# Fitting a minibinder to an Acinetobacter flavodoxin domain

How does a small protein grip a surface that is part greasy, part charged? On this flavodoxin domain-containing protein from Acinetobacter, the site was a helix displaying a tryptophan among glutamates and glutamines, with loops alongside.

Target sequence: ALLFFAAPYIDQNAKPWLITYATQTGVAEQLAWSTATSLQEAHQPVQVKSVQQLTEADLQQHEQILFVISTYGTGEAPDLASNFAKKLLKTNLELQHVKYAVLALGSKEYPDTYCSFGHTVDEWLKNNGAKAFFDIIEVDNANPADIQNWNQALVKATKLDLHAVNIEK

Starting binder, 78 residues: MRRAVTAEEARELAREALDALRRYGVKDAELYEDLEGAEVPGSLRNRLKFAANQLRSESPEAEEVFRRLVAEYDRLAQ

The binder presented mainly its third helix, with Asn46, Arg47 and Phe50 around the target's Trp33. Every structure and effect on binding here was computed, not measured. Substitutions were always in the binder, each made on the best design so far.

## 1. F50A

Once F50A was made, the binder was predicted to grip more loosely than the starting design. Phe50 had covered the target's Trp33, Ala36, Gln40 and Val46. Alanine kept the backbone hydrogen bond to Gln40 but nestled only against Trp33, probably leaving too much nonpolar surface uncovered.

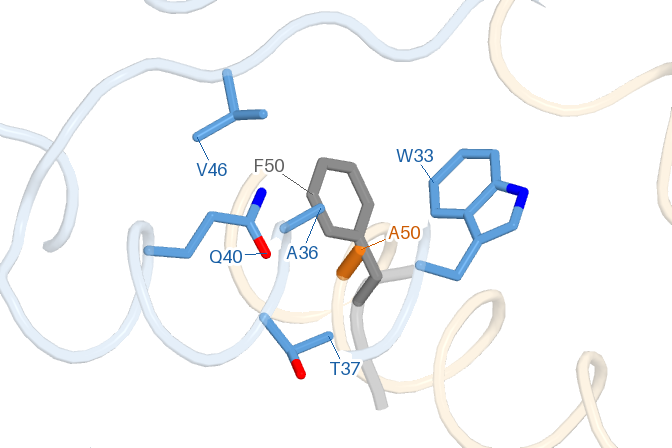
F50A beside target Trp33, Ala36, Gln40 and Val46, with the old side chain gray, the new one orange and target residues blue. Throughout, dashed lines are the polar contacts of just the one model drawn; the text goes by what most predictions agree on, which may be fewer bonds.

## 2. P41L and G42L

P41L with G42L was a probable impairment in the model. Position 41 made no lasting contact either way, and Leu42, like glycine, only grazed the target. The binder shifted, and its Val40 and Ser43 lost their footing on target Gly26, Glu29 and Gln30.

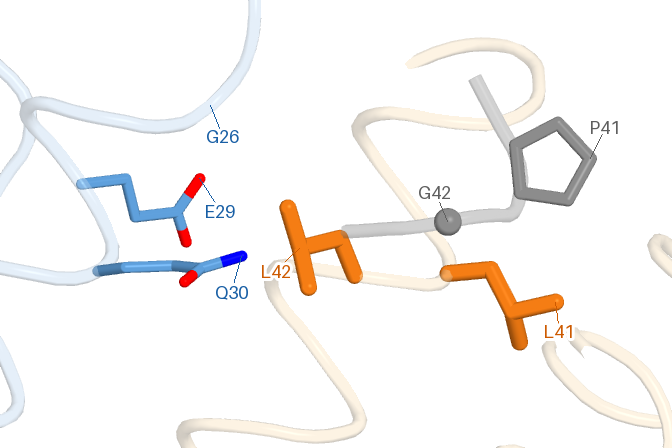
P41L and G42L near target Gly26, Glu29 and Gln30, with the old binder overlaid on the new pose.

## 3. A4M and F50V

With A4M and F50V, the predicted hold was essentially unchanged. Valine retained the target's Trp33, Ala36 and Gln40, losing Val46, while Met4 settled against target Lys169. A smaller hydrophobe may suffice at 50, or methionine may have compensated. Neither was kept.

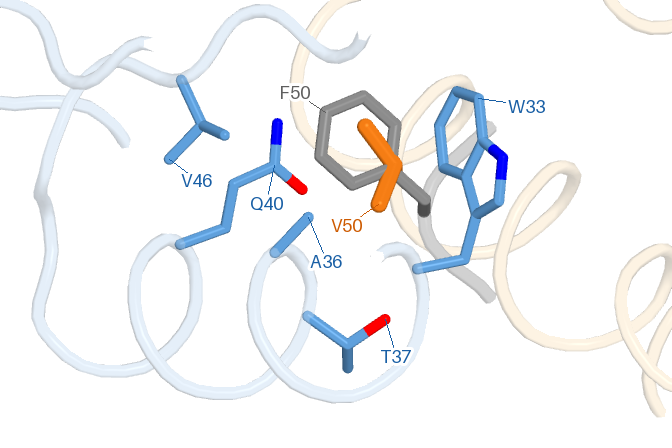
F50V among target Trp33, Ala36, Gln40 and Val46.

## 4. G42H and F50N

The G42H and F50N variant was a far weaker predicted binder, and could not be placed reliably on the target. Trading a phenyl ring for a polar amide on a nonpolar patch was a plausible cause, though histidine may have contributed.

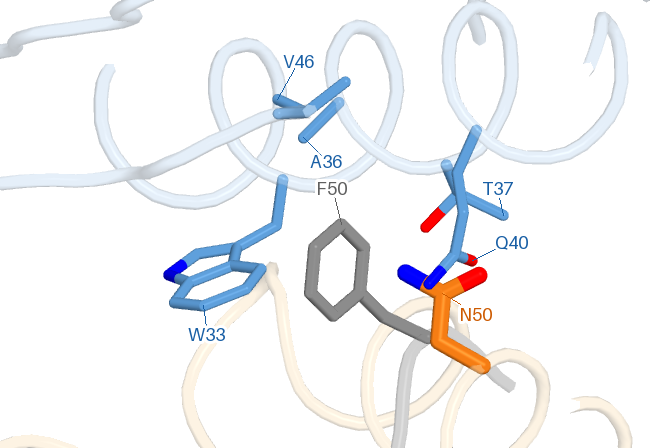
F50N, overlaid on the earlier pose, near target Trp33, Ala36 and Val46.

## 5. Q54Y

For predicted binding, Q54Y was detrimental. Gln54 had merely brushed the target's Gln40; tyrosine leaned on it and hydrogen-bonded to the backbone of target Val46. These added contacts left the decline unexplained.

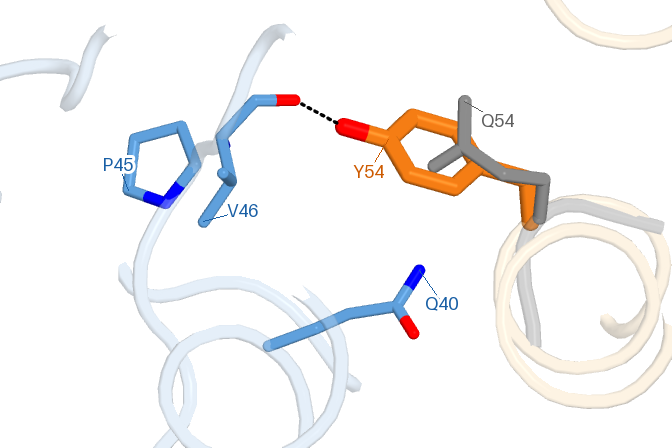
Q54Y beside target Gln40, Pro45 and Val46.

## 6. A4E and G42W

Modelled binding under A4E and G42W was impaired. Trp42 spread across the target's Gly26, Val27, Gln30 and Ile167, whereas Glu4 found no partner. The binder's Asn46 lost its backbone hydrogen bond to target Thr37, so the bulky ring may have disturbed the helix's seating.

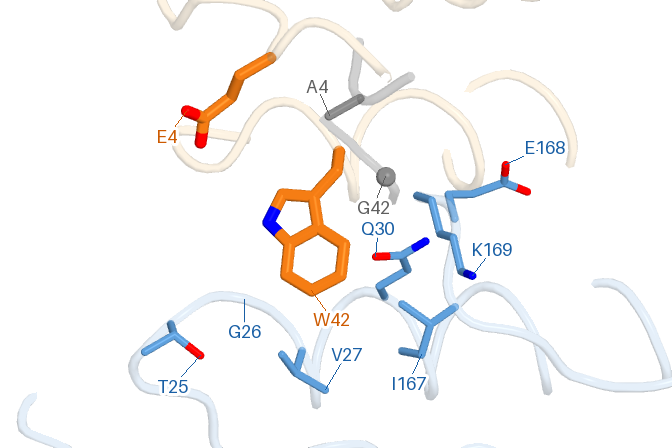
A4E and G42W with target Gly26, Val27, Gln30, Ile167 and Lys169.

## 7. Y73F

After Y73F, the binder was expected to grip about as tightly as before. Removing the hydroxyl ended a hydrogen bond to the backbone of target Lys169, suggesting that this peripheral bond mattered little. Tyrosine stayed.

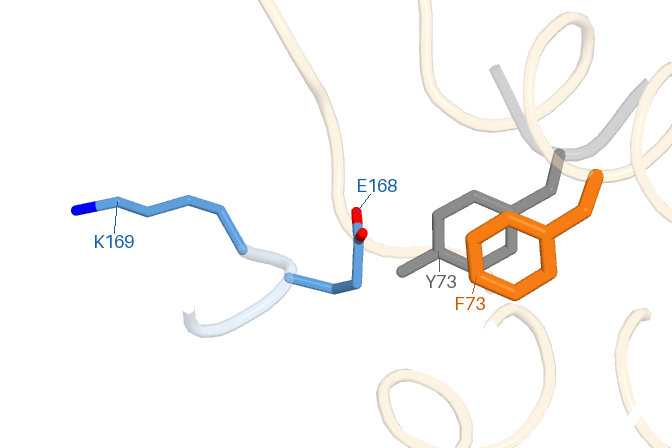
Y73F near target Glu168 and Lys169.

## 8. N46Y

N46Y was a probable improvement in the model. Asparagine had rested against the target's Trp33 and Ser34. Tyrosine kept both, along with the backbone hydrogen bond to Thr37, and also reached Gln30 and Glu168. Its broad ring seemed to span the target's helix and terminal loop. This became the best design so far.

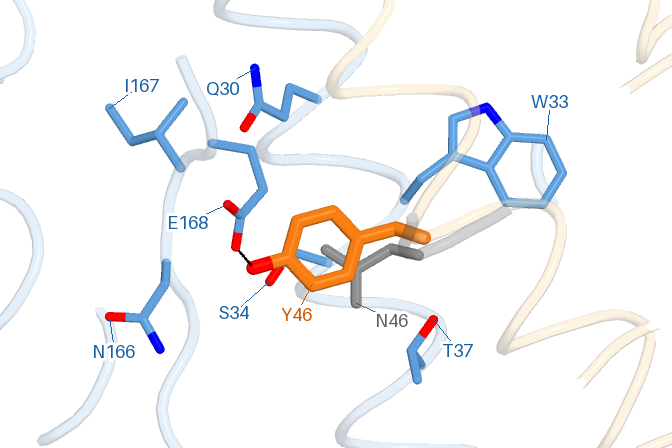
N46Y among target Gln30, Trp33, Ser34, Thr37 and Glu168.

## 9. R45L and F50Q

With R45L and F50Q, the predicted hold loosened drastically, and no dependable arrangement emerged. The pair removed a positive charge beside target Glu168 and put another amide where Phe50 had sat. That echoed variant 4, although neither variant isolated position 50.

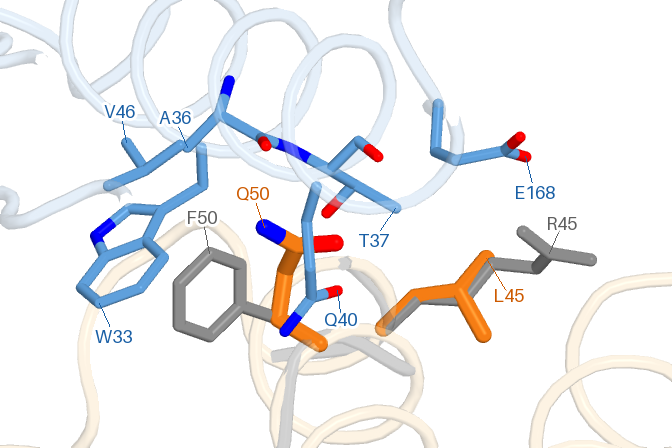
R45L and F50Q, overlaid on the earlier pose, near target Trp33, Val46 and Glu168.

## 10. D34Q

The D34Q variant was a roughly equivalent predicted binder. Glutamine reached the target's Trp33, where aspartate had made no lasting contact, but the binder's Tyr46 lost touch with target Glu168. Gain and loss may have cancelled, and aspartate stayed.

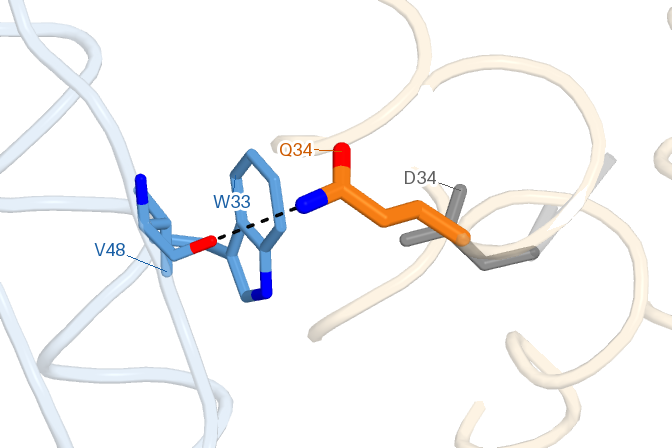
D34Q near target Trp33 and Val48.

## 11. V40S and R45K

For predicted binding, V40S with R45K was beneficial. Lysine formed a salt bridge with target Glu168, which arginine had simply lain against. Serine gave up valine's contact with target Gly26 and only skimmed that region, while the binder's Ser43 gained hydrogen bonds to Glu29 and the Gly26 backbone. Either substitution could have been responsible; both were carried forward.

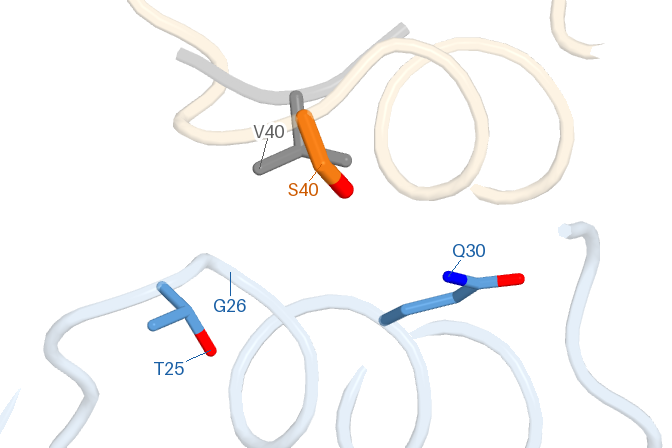
V40S near target Thr25, Gly26 and Gln30.

## 12. N53S

Computed binding under N53S was impaired. Asn53 had hydrogen-bonded to the target's Gln40 and Glu41 and touched Tyr9. Serine kept only Gln40, apparently too short to link all three.

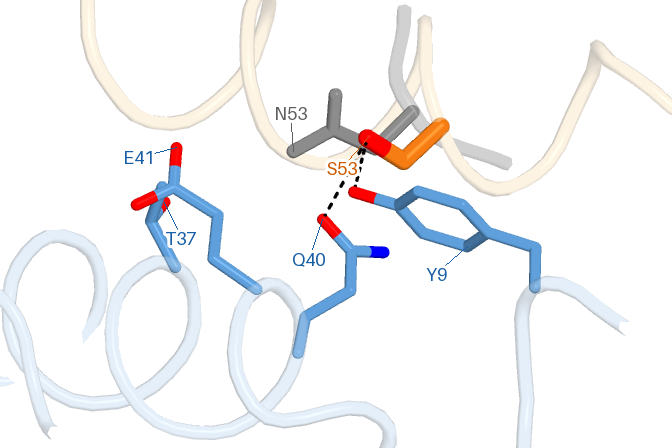
N53S with target Tyr9, Gln40 and Glu41.

## 13. Y46F and N53D

Once Y46F and N53D were made, the predicted grip was looser than in the best design so far. Phenylalanine preserved the ring contacts but lost tyrosine's hydrogen bond to the backbone of target Asn166. Asp53 replaced a hydrogen bond to target Glu41 with a nearby like charge. Either could have been costly.

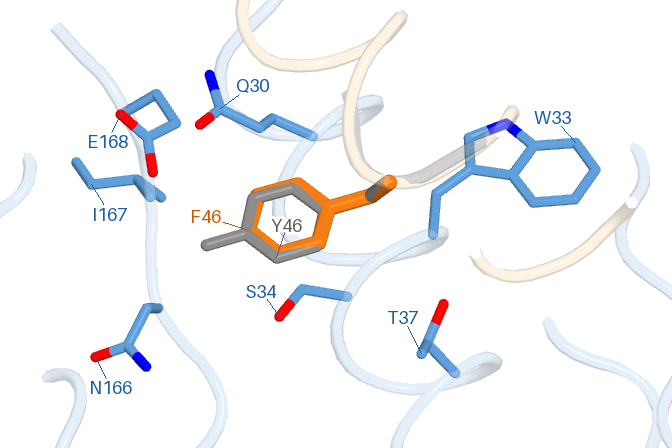
Y46F among target Gln30, Trp33, Ser34 and Asn166.

## 14. K49I and S57G

K49I with S57G was a probable improvement in the model. Isoleucine, like lysine, lay against target Thr37, whose methyl group may suit a branched hydrophobe. Position 57 stayed out of contact. Elsewhere, the binder's Asp34 met Trp33, and its Ser40 and Arg47 gained hydrogen bonds to Glu29 and Tyr21, respectively, while Ser43 lost two to the target's backbone. Both substitutions were kept, their separate contributions unknown.

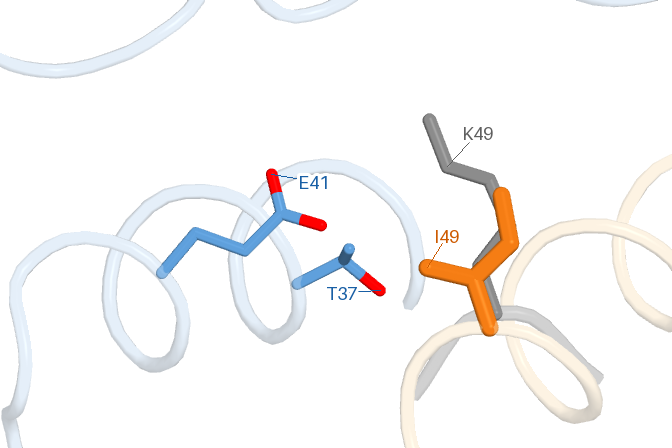
K49I beside target Thr37 and Glu41.

## 15. S43R

With S43R, the modelled hold loosened sharply. Arginine turned serine's hydrogen bond with target Glu29 into a salt bridge, but the binder's Ser40 lost its own bond to Glu29, and Tyr46 lost its Gln30 contact and backbone bond to Thr37. The long side chain probably crowded a close-fitting spot.

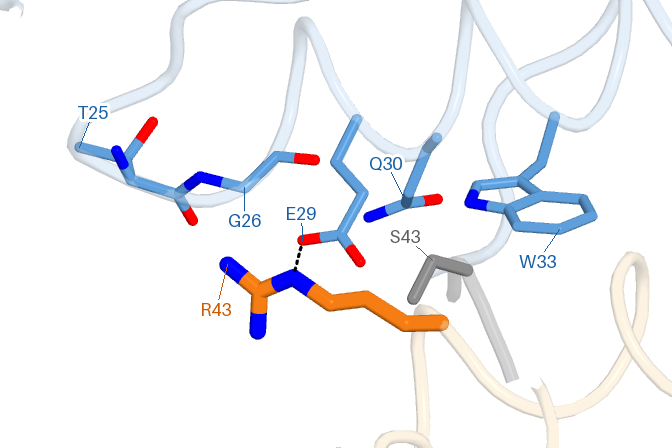
S43R near target Gly26, Glu29, Gln30 and Trp33.

## 16. G42A and K45R

The G42A and K45R variant was a weaker predicted binder than the best design so far. Alanine pressed against the target's Gln30 and Glu168, and arginine retained the Glu168 salt bridge. Yet the contacts that binder Asp34, Ser40 and Arg47 had gained in variant 14 vanished, perhaps because even a methyl group at 42 nudged the helix.

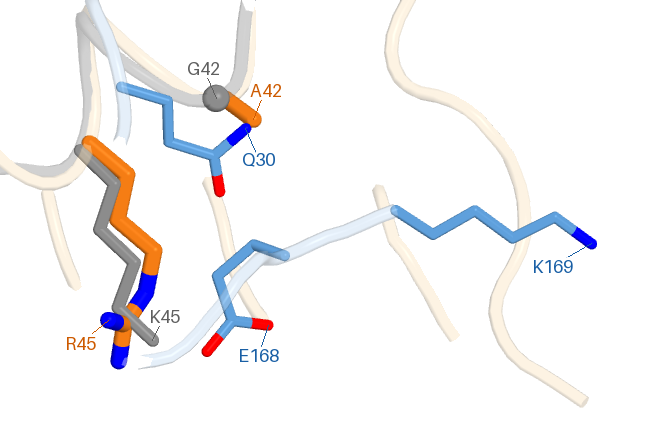
G42A and K45R near target Gln30 and Glu168.

## 17. I49L

For predicted binding, I49L was detrimental. Leucine still touched target Thr37, but the same contacts of binder Asp34, Ser40 and Arg47 disappeared. Since the two side chains are isomers, shape seemed to matter beyond hydrophobicity.

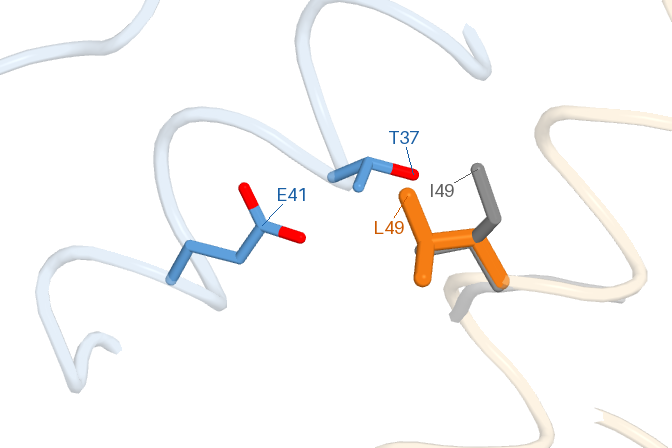
I49L beside target Thr37 and Glu41.

## 18. Y46Q and R56M

Predicted binding under Y46Q and R56M was impaired. Glutamine hydrogen-bonded to the backbone of target Asn166 but gave up Trp33, Glu168 and the backbone bond to Thr37. Position 56 moved from target Tyr9 to Pro8. Losing the ring at 46 was a likely cause, though not an isolated one.

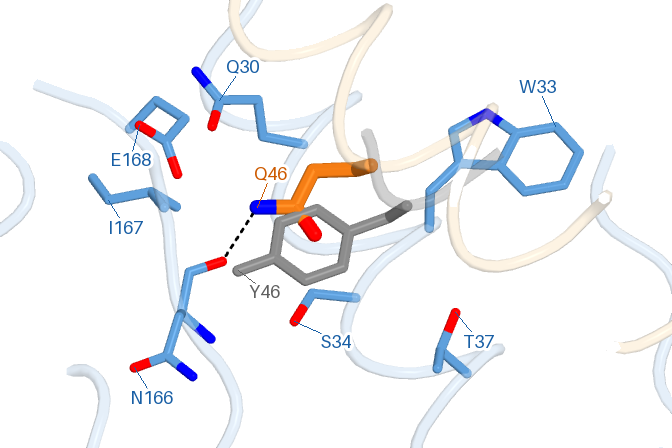
Y46Q among target Gln30, Trp33, Thr37, Asn166 and Glu168.

## What this target wants

The best design overall was variant 14, carrying V40S, R45K, N46Y, K49I and S57G. It had a confidently modelled interface and was predicted to bind far better than the start.

Final sequence: MRRAVTAEEARELAREALDALRRYGVKDAELYEDLEGAESPGSLKYRLIFAANQLRGESPEAEEVFRRLVAEYDRLAQ

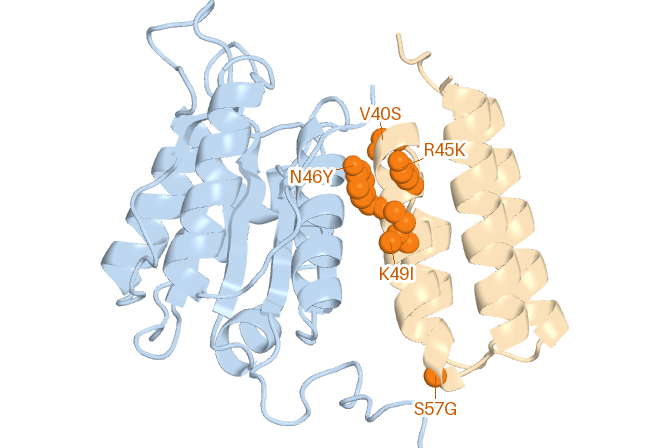
The final complex, with the target pale blue, the binder pale orange and side chains differing from the start as orange spheres.

The predictions favored a hydrophobic and aromatic center on the binder's third helix: Tyr46 across the target's Gln30, Trp33 and Ser34, Phe50 over Trp33, Ala36 and Val46, and isoleucine rather than leucine at 49, against Thr37. Around it, they favored polar partners of the right length: Ser40 and Ser43 for target Glu29, Lys45 for Glu168, and Asn53 for Gln40 and Glu41. The binder's Arg47, never varied, also paired with Glu29.

They argued against alanine or polar amides at 50, arginine at 43, tyrosine at 54, and serine or an acid at 53. Every variant replacing Gly42 also fared worse, though each carried a second substitution. In these models, a new contact was seldom worth disturbing the ones already in place.